Q: What is the target, and where is the site?

A: It is a TFIIB-type zinc ribbon-containing protein, possibly just one domain. The site is mostly beta strand, with some helix and loop. All structures and binding outcomes here come from computation, not measurement.

Q: These are the sequences, numbered sequentially along each chain rather than by an antibody scheme.

Target: MGEAYLEVVLLRCPKCKNYIVEPSWLADLEQDIQCARCGKFFNSTRHQVSRRLLKFIVERERIEKVEFA

Starting nanobody: EVQLQASGGGLVQAGGSLRLSCAASGRSISRSPVAWFRQAPGKEREFVTAIIGSRGHASYTDSVKGRFTISRDNAKNTVYLEMNSLKPEDTAVYYCATPAGLGLIMVKDEDEYDYWGQGTQVTVSS

The predicted pose of the binder on its target:
């Protein structure tokens, strides 16, 4: 039984205000992310709202449970 | 290039305490997972604890819960392992480790860790 962790960042689109979730390692790279709702590209490091750590319970190469850590 | 230096080991009597340090250089560890593993004579290296994420979540193996505390000082780029209520079965060489990159990490799997410190010996006598 495995425990895997991923920190995620909540982003907010500066144009349409849609919320977007990305891994922190990706969001922190100073890159443009495309909003899935309106198509606007924006800098991922400038519109971060919050972050949380996710814990994955992994068994036999399957994700059995995801919870906030 | 990341370098880790573990220190603080020693000889203590059962019930005693020690504090290990893992000082990092070459990269900030403020968001990187840092884990402690230990290896007793004749045994395979095993996971002890890790500190994970920017907010410092701690994961512990069952046998050390309530006795060991992992923490991080970002200003000193150092992770600490505070070991209390030590038992003879805690006797081992303790290693700190961190992965090369960030992302989803199977925290208890030693193969996830790319950079390893030199070990520091902890010996607990009865």
């Amino acid at each position: 039984m495995g425990e895997a962790y991923l920190e995620v960042v909540l982003l907010r689109c500066p144009k349409c205000k849609n919320y977007i979730v990305e891994p922190s390692w990706l969001a922190d790279l100073e890159q443009d992310i495309q909003c899935a709702r309106c198509g606007k590209f924006f800098n991922s490091t400038r519109h971060q709202v919050s972050r949380r750590l996710l814990k994955f319970i992994v068994e036999r190469e399957r994700i059995e449970k995801v919870e906030f850590a | 290039e990341v370098q880790l230096q573990a220190s603080g080991g020693g000889l203590v009597q059962a019930g005693g305490s020690l504090r290990l340090s893992c000082a990092a250089s070459g990269r900030s560890i403020s968001r990187s997972p840092v884990a402690w593993f230990r290896q007793a004579p004749g045994k395979e290296r095993e996971f002890v604890t890790a500190i994970i994420g920017s907010r410092g979540h701690a994961s512990y193996t069952d046998s050390v819960k309530g006795r060991f505390t992992i923490s991080r000082d970002n200003a000193k780029n150092t992770v600490y392992l505070e070991m209390n209520s030590l038992k003879p079965e805690d006797t081992a060489v303790y290693y700190c480790a961190t992965p090369a990159g960030l992302g989803l990490i199977m925290v208890k799997d030693e193969d996830e860790y790319d950079y390893w410190g030199q070990g520091t010996q902890v010996t607990v006598s009865s």

How do they meet?

A: The binder's CDR3 runs along the target strand from Gly2 to Glu7 and reaches Trp25, Phe56 and Val58. CDR2 faces the target's Tyr5, Glu7, Leu53 and Ala69, and CDR1 its Asp28. Mutations are always in the binder, and each mutant is compared with the reference, the best design so far.

Q: Does S54I/H57S/V107F make a worse binder than the starting reference?

A: Yes, it is predicted to bind far worse, and cannot be placed reliably. Isoleucine lacks the hydroxyl that Ser54 offers the target's Glu7, and serine is probably too small to replace His57 against the target's Tyr5, Leu53 and Ala69. Phenylalanine may also crowd that Tyr5, where Val107 sat.

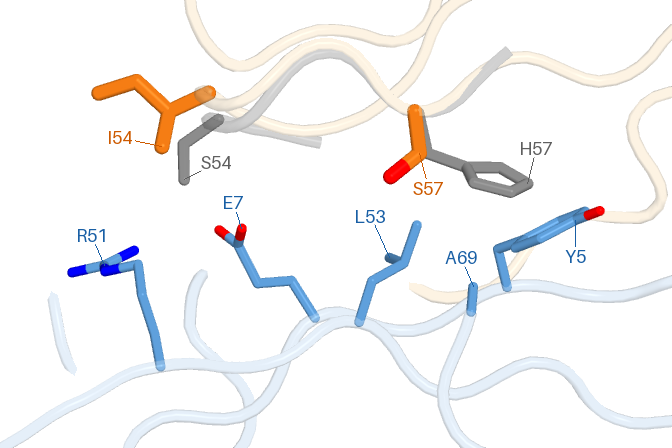
S54I/H57S laid onto the reference pose near target Tyr5, Glu7 and Leu53, with old side chains gray, new ones orange and target residues blue. The close-ups each come from a single predicted structure, whose polar contacts are dashed; the text follows the consensus of the predictions, so the two can differ.

Q: What is the expected effect of R31E/L104S/M106R?

A: It is expected to diminish binding greatly, leaving no dependable pose. Arg31 formed a salt bridge with the target's Asp28, which glutamate would repel. Leu104 lay against target Ala4, Tyr5, Leu6 and Phe56, and Met106 reached target Val58. Polar replacements plausibly suit this greasy patch poorly.

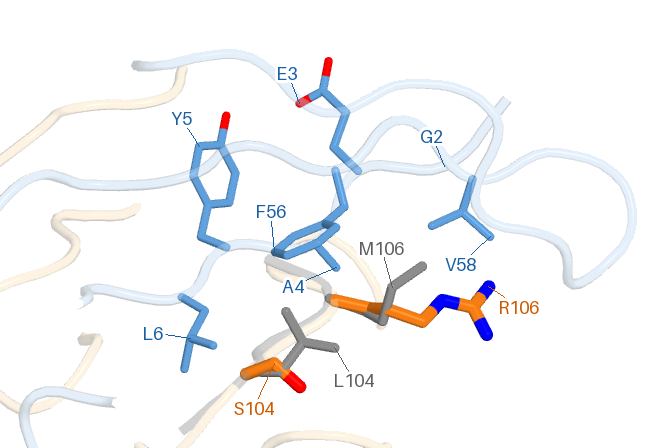
L104S/M106R beside target Ala4, Leu6, Phe56 and Val58.

Q: Is the interaction likely to be reinforced by G53N/S59D/G103E?

A: No, it is likely undermined, and the pose is uncertain. Ser59 hydrogen-bonded to the target's Glu3, so aspartate may bring like charges together. The glycines only grazed the target, Gly53 at Glu7 and Gly103 at Tyr5, Leu6 and Trp25, but may allow turns that other residues resist.

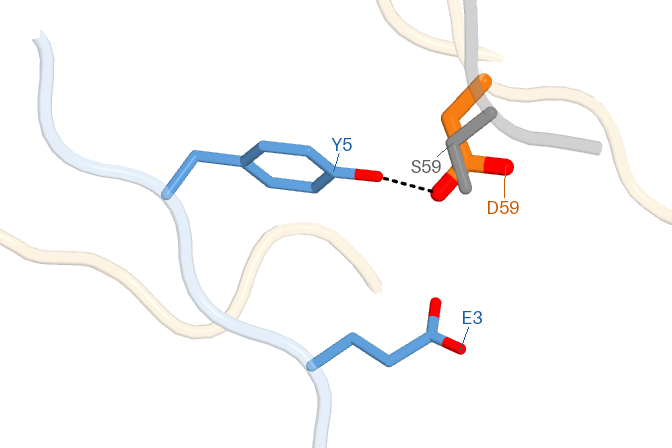
S59D near target Glu3 and Tyr5.

Q: Does R55N/G56N/M106G retain less affinity?

A: No, predicted affinity is about the same, so the reference stays. Asn55 brushes the target's Glu7 and Arg51 as arginine did, and position 56 still has no lasting contact. Gly106 gives up methionine's packing against target Gly2, Glu3, Ala4 and Val58, so that packing appears dispensable here.

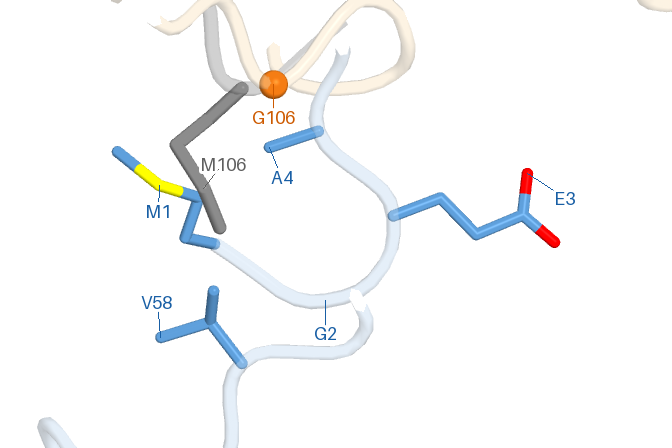
M106G near target Gly2, Glu3, Ala4 and Val58.

Q: Is the binder worse after L102Y/K108Y?

A: No, it is modelled to bind about the same, and neither mutation is kept. Tyr102 rests on the target's Trp25, as leucine did. Tyr108 trades lysine's salt bridge with target Glu3 for a hydrogen bond and packing, apparently an even exchange.

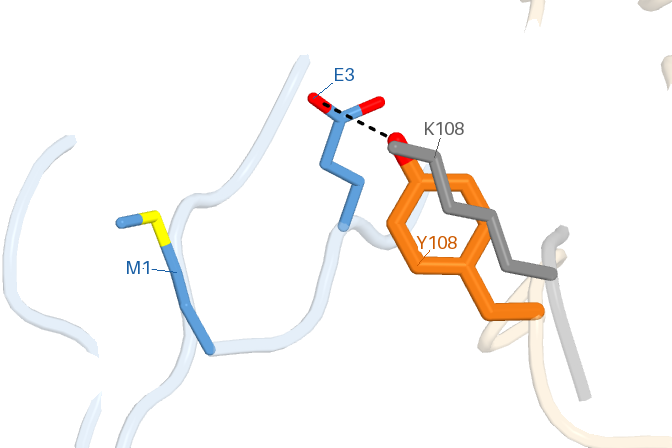
K108Y beside target Met1 and Glu3.

Q: What should S54K/G103Y do to binding?

A: It is expected to diminish it. Lys54 keeps the backbone hydrogen bond to the target's Glu7 but loses serine's side-chain bond, and brings positive charge against the target's Arg51. Tyr103 adds bulk without any firm contact. Either could be responsible.

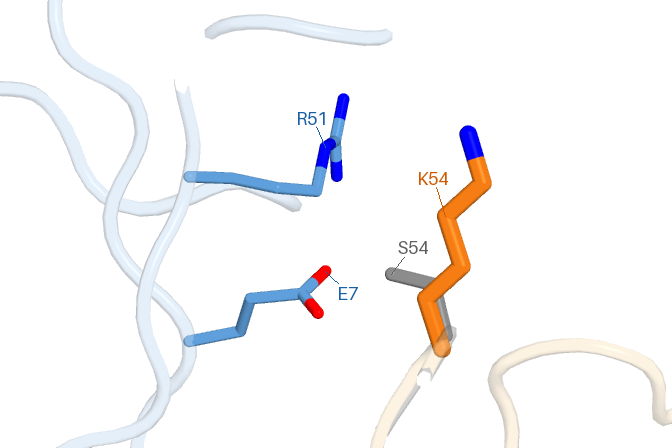
S54K near target Glu7 and Arg51.

Q: Is S54H/H57M likely to strengthen the interaction?

A: No, it likely weakens it, and no trustworthy pose emerges. Histidine may not fit where the small Ser54 bonded to target Glu7, and flexible methionine may replace His57's flat ring poorly against target Tyr5 and Leu53.

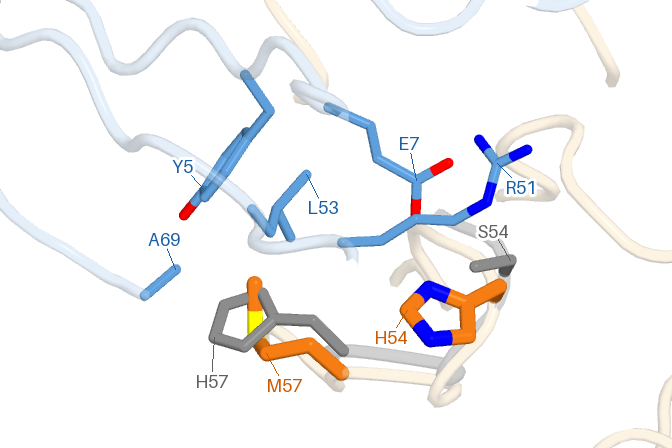
S54H/H57M near target Tyr5, Glu7, Leu53 and Ala69.

Q: Does R31G/R55I/I105Y hold less affinity?

A: Yes, it is predicted to hold less. Gly31 loses the salt bridge to target Asp28, a plausible cause. Ile55 gains contact with target Leu53, and Tyr105 preserves the backbone hydrogen bond to target Tyr5, which needs no particular side chain.

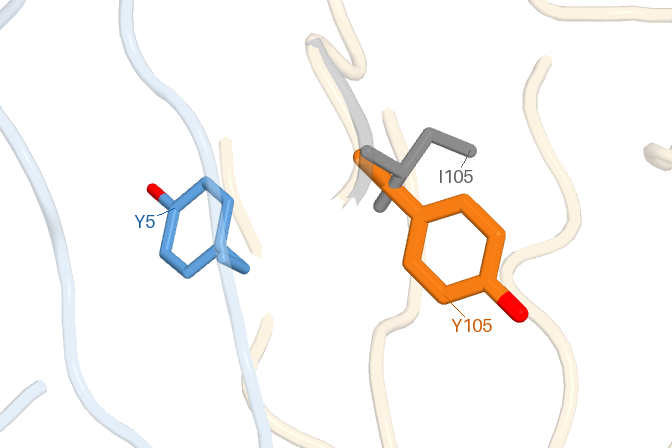
I105Y beside target Tyr5.

Q: Does M106F/V107P make a worse binder?

A: No, it is predicted to bind better, and becomes the reference. Phe106 lies against the target's Met1, Glu3, Ala4 and Val58. Pro107 still touches target Tyr5, but valine's backbone hydrogen bond to target Glu3 is gone, as proline has no amide hydrogen. Lys108's salt bridge to that Glu3 and Leu104's contact with target Leu6 also disappear. Aromatic packing and a stiffer loop may outweigh these losses.

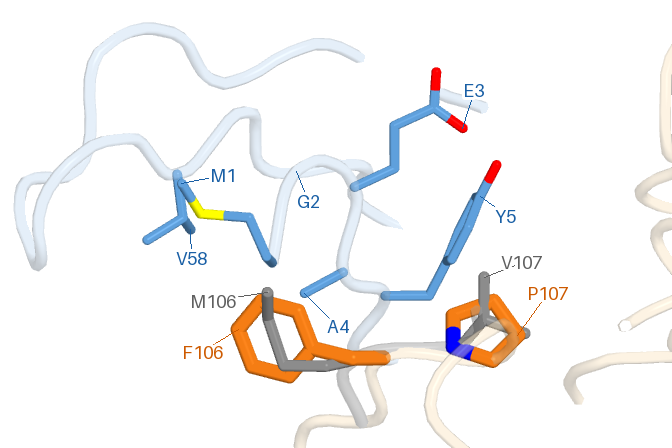
M106F/V107P near target Glu3, Ala4, Tyr5 and Val58.

Q: What effect is expected from L102I/L104F?

A: Essentially none, so neither is kept. Ile102 still meets the target's Trp25. Phe104 stays against target Ala4 and Phe56, exchanging Tyr5 for Leu6, and the binder's Lys108 regains its salt bridge. Either hydrophobic side chain seems acceptable at 104.

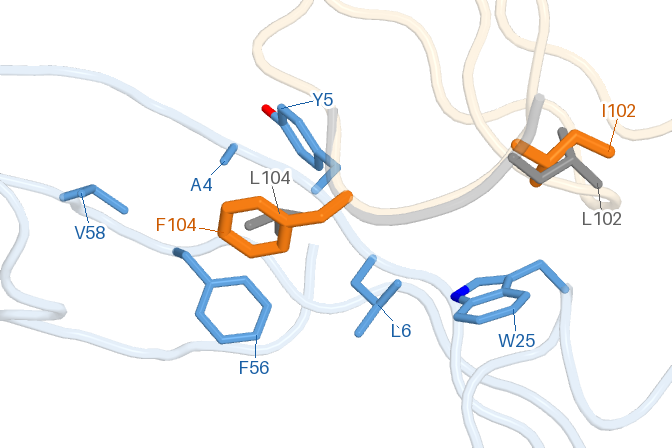
L102I/L104F near target Ala4, Leu6, Trp25 and Phe56.

Q: Is binding likely to be reinforced by R55K/I105Y?

A: Yes, it is likely reinforced, and both mutations join the reference. Where Arg55 only skimmed the target, Lys55 hydrogen-bonds to the backbone of target Arg51. Tyr105 keeps the backbone pairing with target Tyr5. The new bond may help, but I105Y also appeared in a weaker mutant, and neither contribution is isolated.

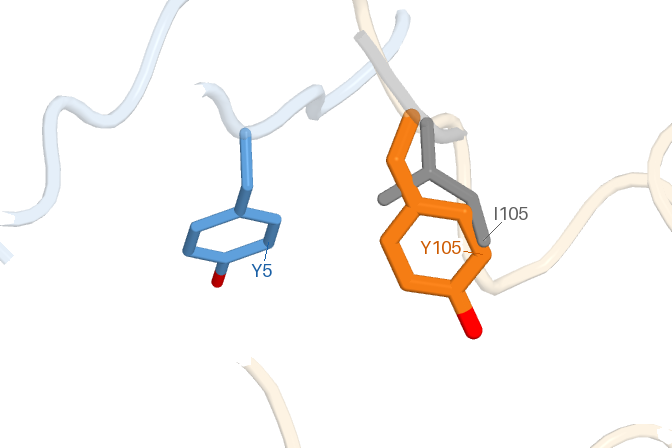
I105Y next to target Tyr5.

Q: Does R31P/F106S retain less affinity?

A: Yes, its computed affinity is lower. Pro31 loses arginine's packing and salt bridge with target Asp28, while Ser106 loses the ring's contact with target Ala4 and Val58. Glycine was tolerated at 106 earlier, which hints at position 31, though the loop has since changed.

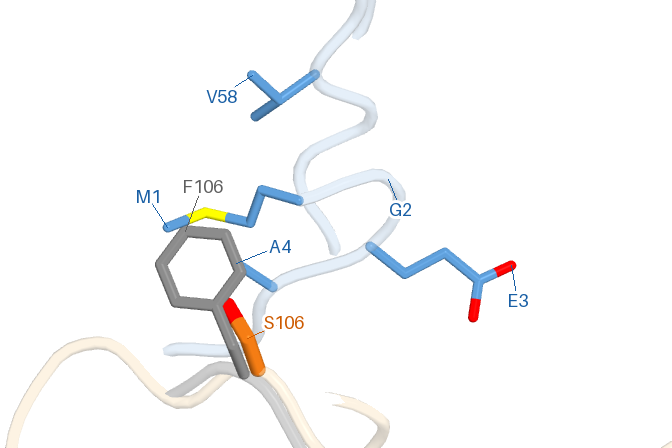
F106S near target Glu3, Ala4 and Val58.

Q: Is the binder worse with G103M/F106L?

A: Yes, it is predicted to bind far worse, without a credible pose. Leucine remains hydrophobic but may cover target Ala4 and Val58 less well. Methionine replaces a glycine near target Tyr5, Leu6 and Trp25, and may distort the loop. Every mutant replacing Gly103 so far has fared worse, though always alongside other mutations.

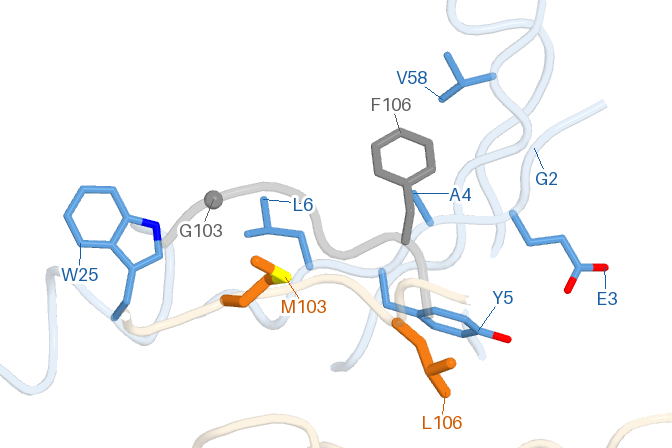
G103M/F106L laid onto the reference pose near target Ala4, Leu6, Trp25 and Val58.

Q: How is S32A/K55Y/D109N expected to affect binding?

A: It should have about no effect, so the reference stands. Positions 32 and 109 make no lasting target contact before or after. Tyr55 leans on target Arg51 instead of bonding to its backbone. The binder's Ser54 gains a hydrogen bond to that arginine, while its Arg31 loses packing against target Asp28.

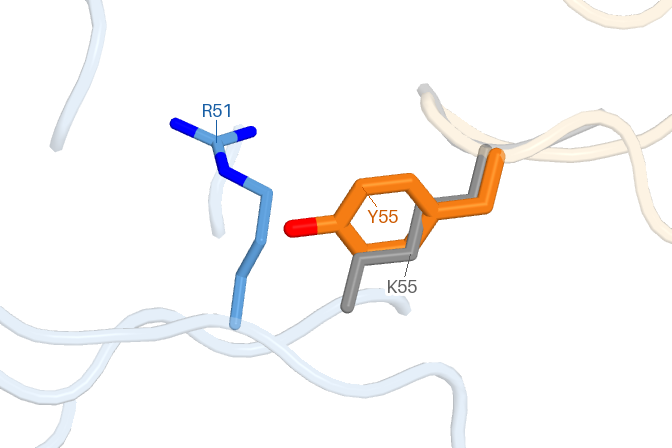
K55Y beside target Arg51.

Q: Is R31K/L102Y/G103I likely to reinforce the interaction?

A: No, it likely undermines it. Lys31 keeps the salt bridge to target Asp28, though its charge sits near target Arg51. Ile103 now presses on target Trp25, while Tyr102 hardly reaches it. Since Tyr102 was tolerated earlier, a side chain at 103 may be displacing its neighbour.

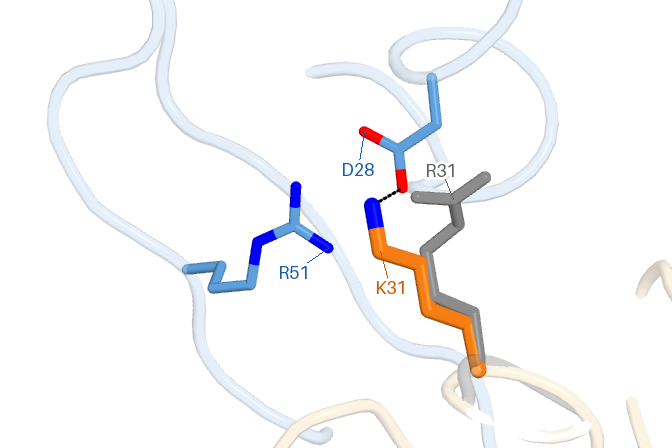
R31K near target Asp28 and Arg51.

Q: Does K55Y/G56D/L102R retain less affinity?

A: No, it is predicted to hold more, and becomes the reference. Tyr55 again trades the backbone bond for contact with target Arg51, and Asp56 has no lasting contact. Arg102 replaces leucine against target Trp25, where a positive charge could favor the aromatic ring. K55Y was in a neutral mutant before, pointing toward the other mutations, but the contacts don't settle it.

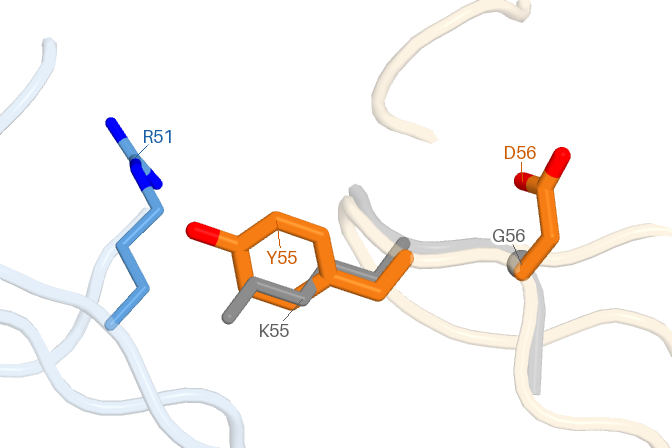
K55Y/G56D near target Arg51.

Q: Does Y105L/F106Y make a worse binder?

A: Yes, it is predicted to bind worse. Leu105 keeps the backbone bond to target Tyr5. Tyr106 still touches target Gly2 and Ala4, but gains Glu3 and loses Val58. Its hydroxyl may shift the ring off that nonpolar side chain, although losing Tyr105 could also matter.

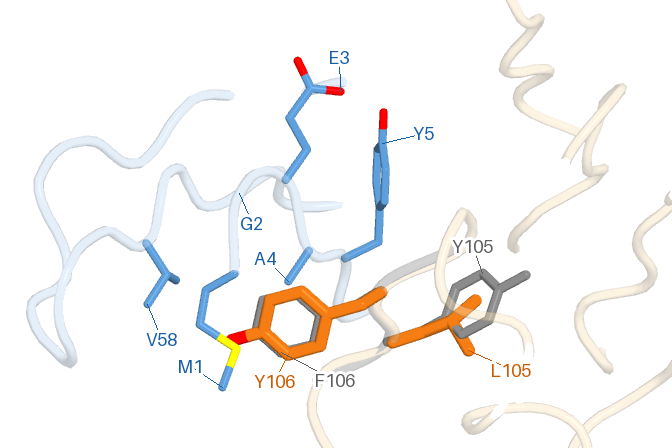
Y105L/F106Y near target Glu3, Ala4, Tyr5 and Val58.

Q: Which design is best overall?

A: The one carrying R55Y/G56D/L102R/I105Y/M106F/V107P. It is predicted to bind far better than the start, with a confidently modelled interface.

Final design: EVQLQASGGGLVQAGGSLRLSCAASGRSISRSPVAWFRQAPGKEREFVTAIIGSYDHASYTDSVKGRFTISRDNAKNTVYLEMNSLKPEDTAVYYCATPAGRGLYFPKDEDEYDYWGQGTQVTVSS

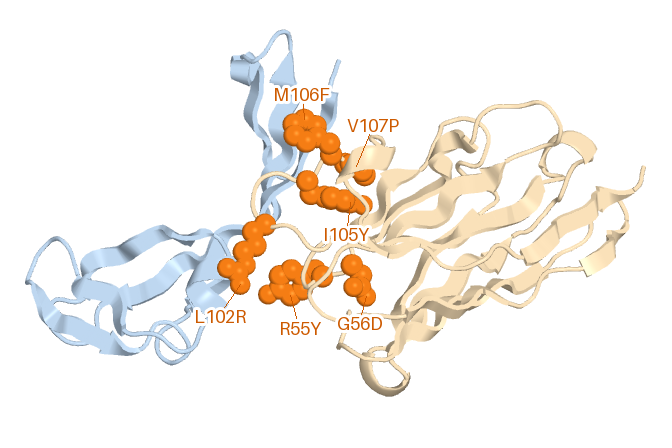
The final complex, target pale blue and binder pale orange, with side chains that differ from the start as orange spheres.

Q: What does this target want from a binder?

A: The predictions favor a CDR3 that pairs its backbone with the target's Tyr5 at position 105 and covers the surrounding nonpolar surface. That means leucine or phenylalanine at 104 against target Ala4 and Phe56, and Phe106 with Pro107 against target Val58 and Tyr5. The best design has Tyr105, and Arg102 on target Trp25, though 102 tolerates hydrophobic residues too. Lysine or tyrosine at 108 suits target Glu3.

Elsewhere, they favor Arg31 for target Asp28, the small hydroxyl of Ser54 for target Glu7, Ile52 and His57 against target Tyr5 and Leu53, and tyrosine or lysine at 55 beside target Arg51.

Because the mutations came in groups, the warnings are inferences: avoid replacing Gly103, enlarging Ser54, making 104 polar, abandoning the salt bridge at 31, or placing acids opposite the target's Glu3 and Asp28.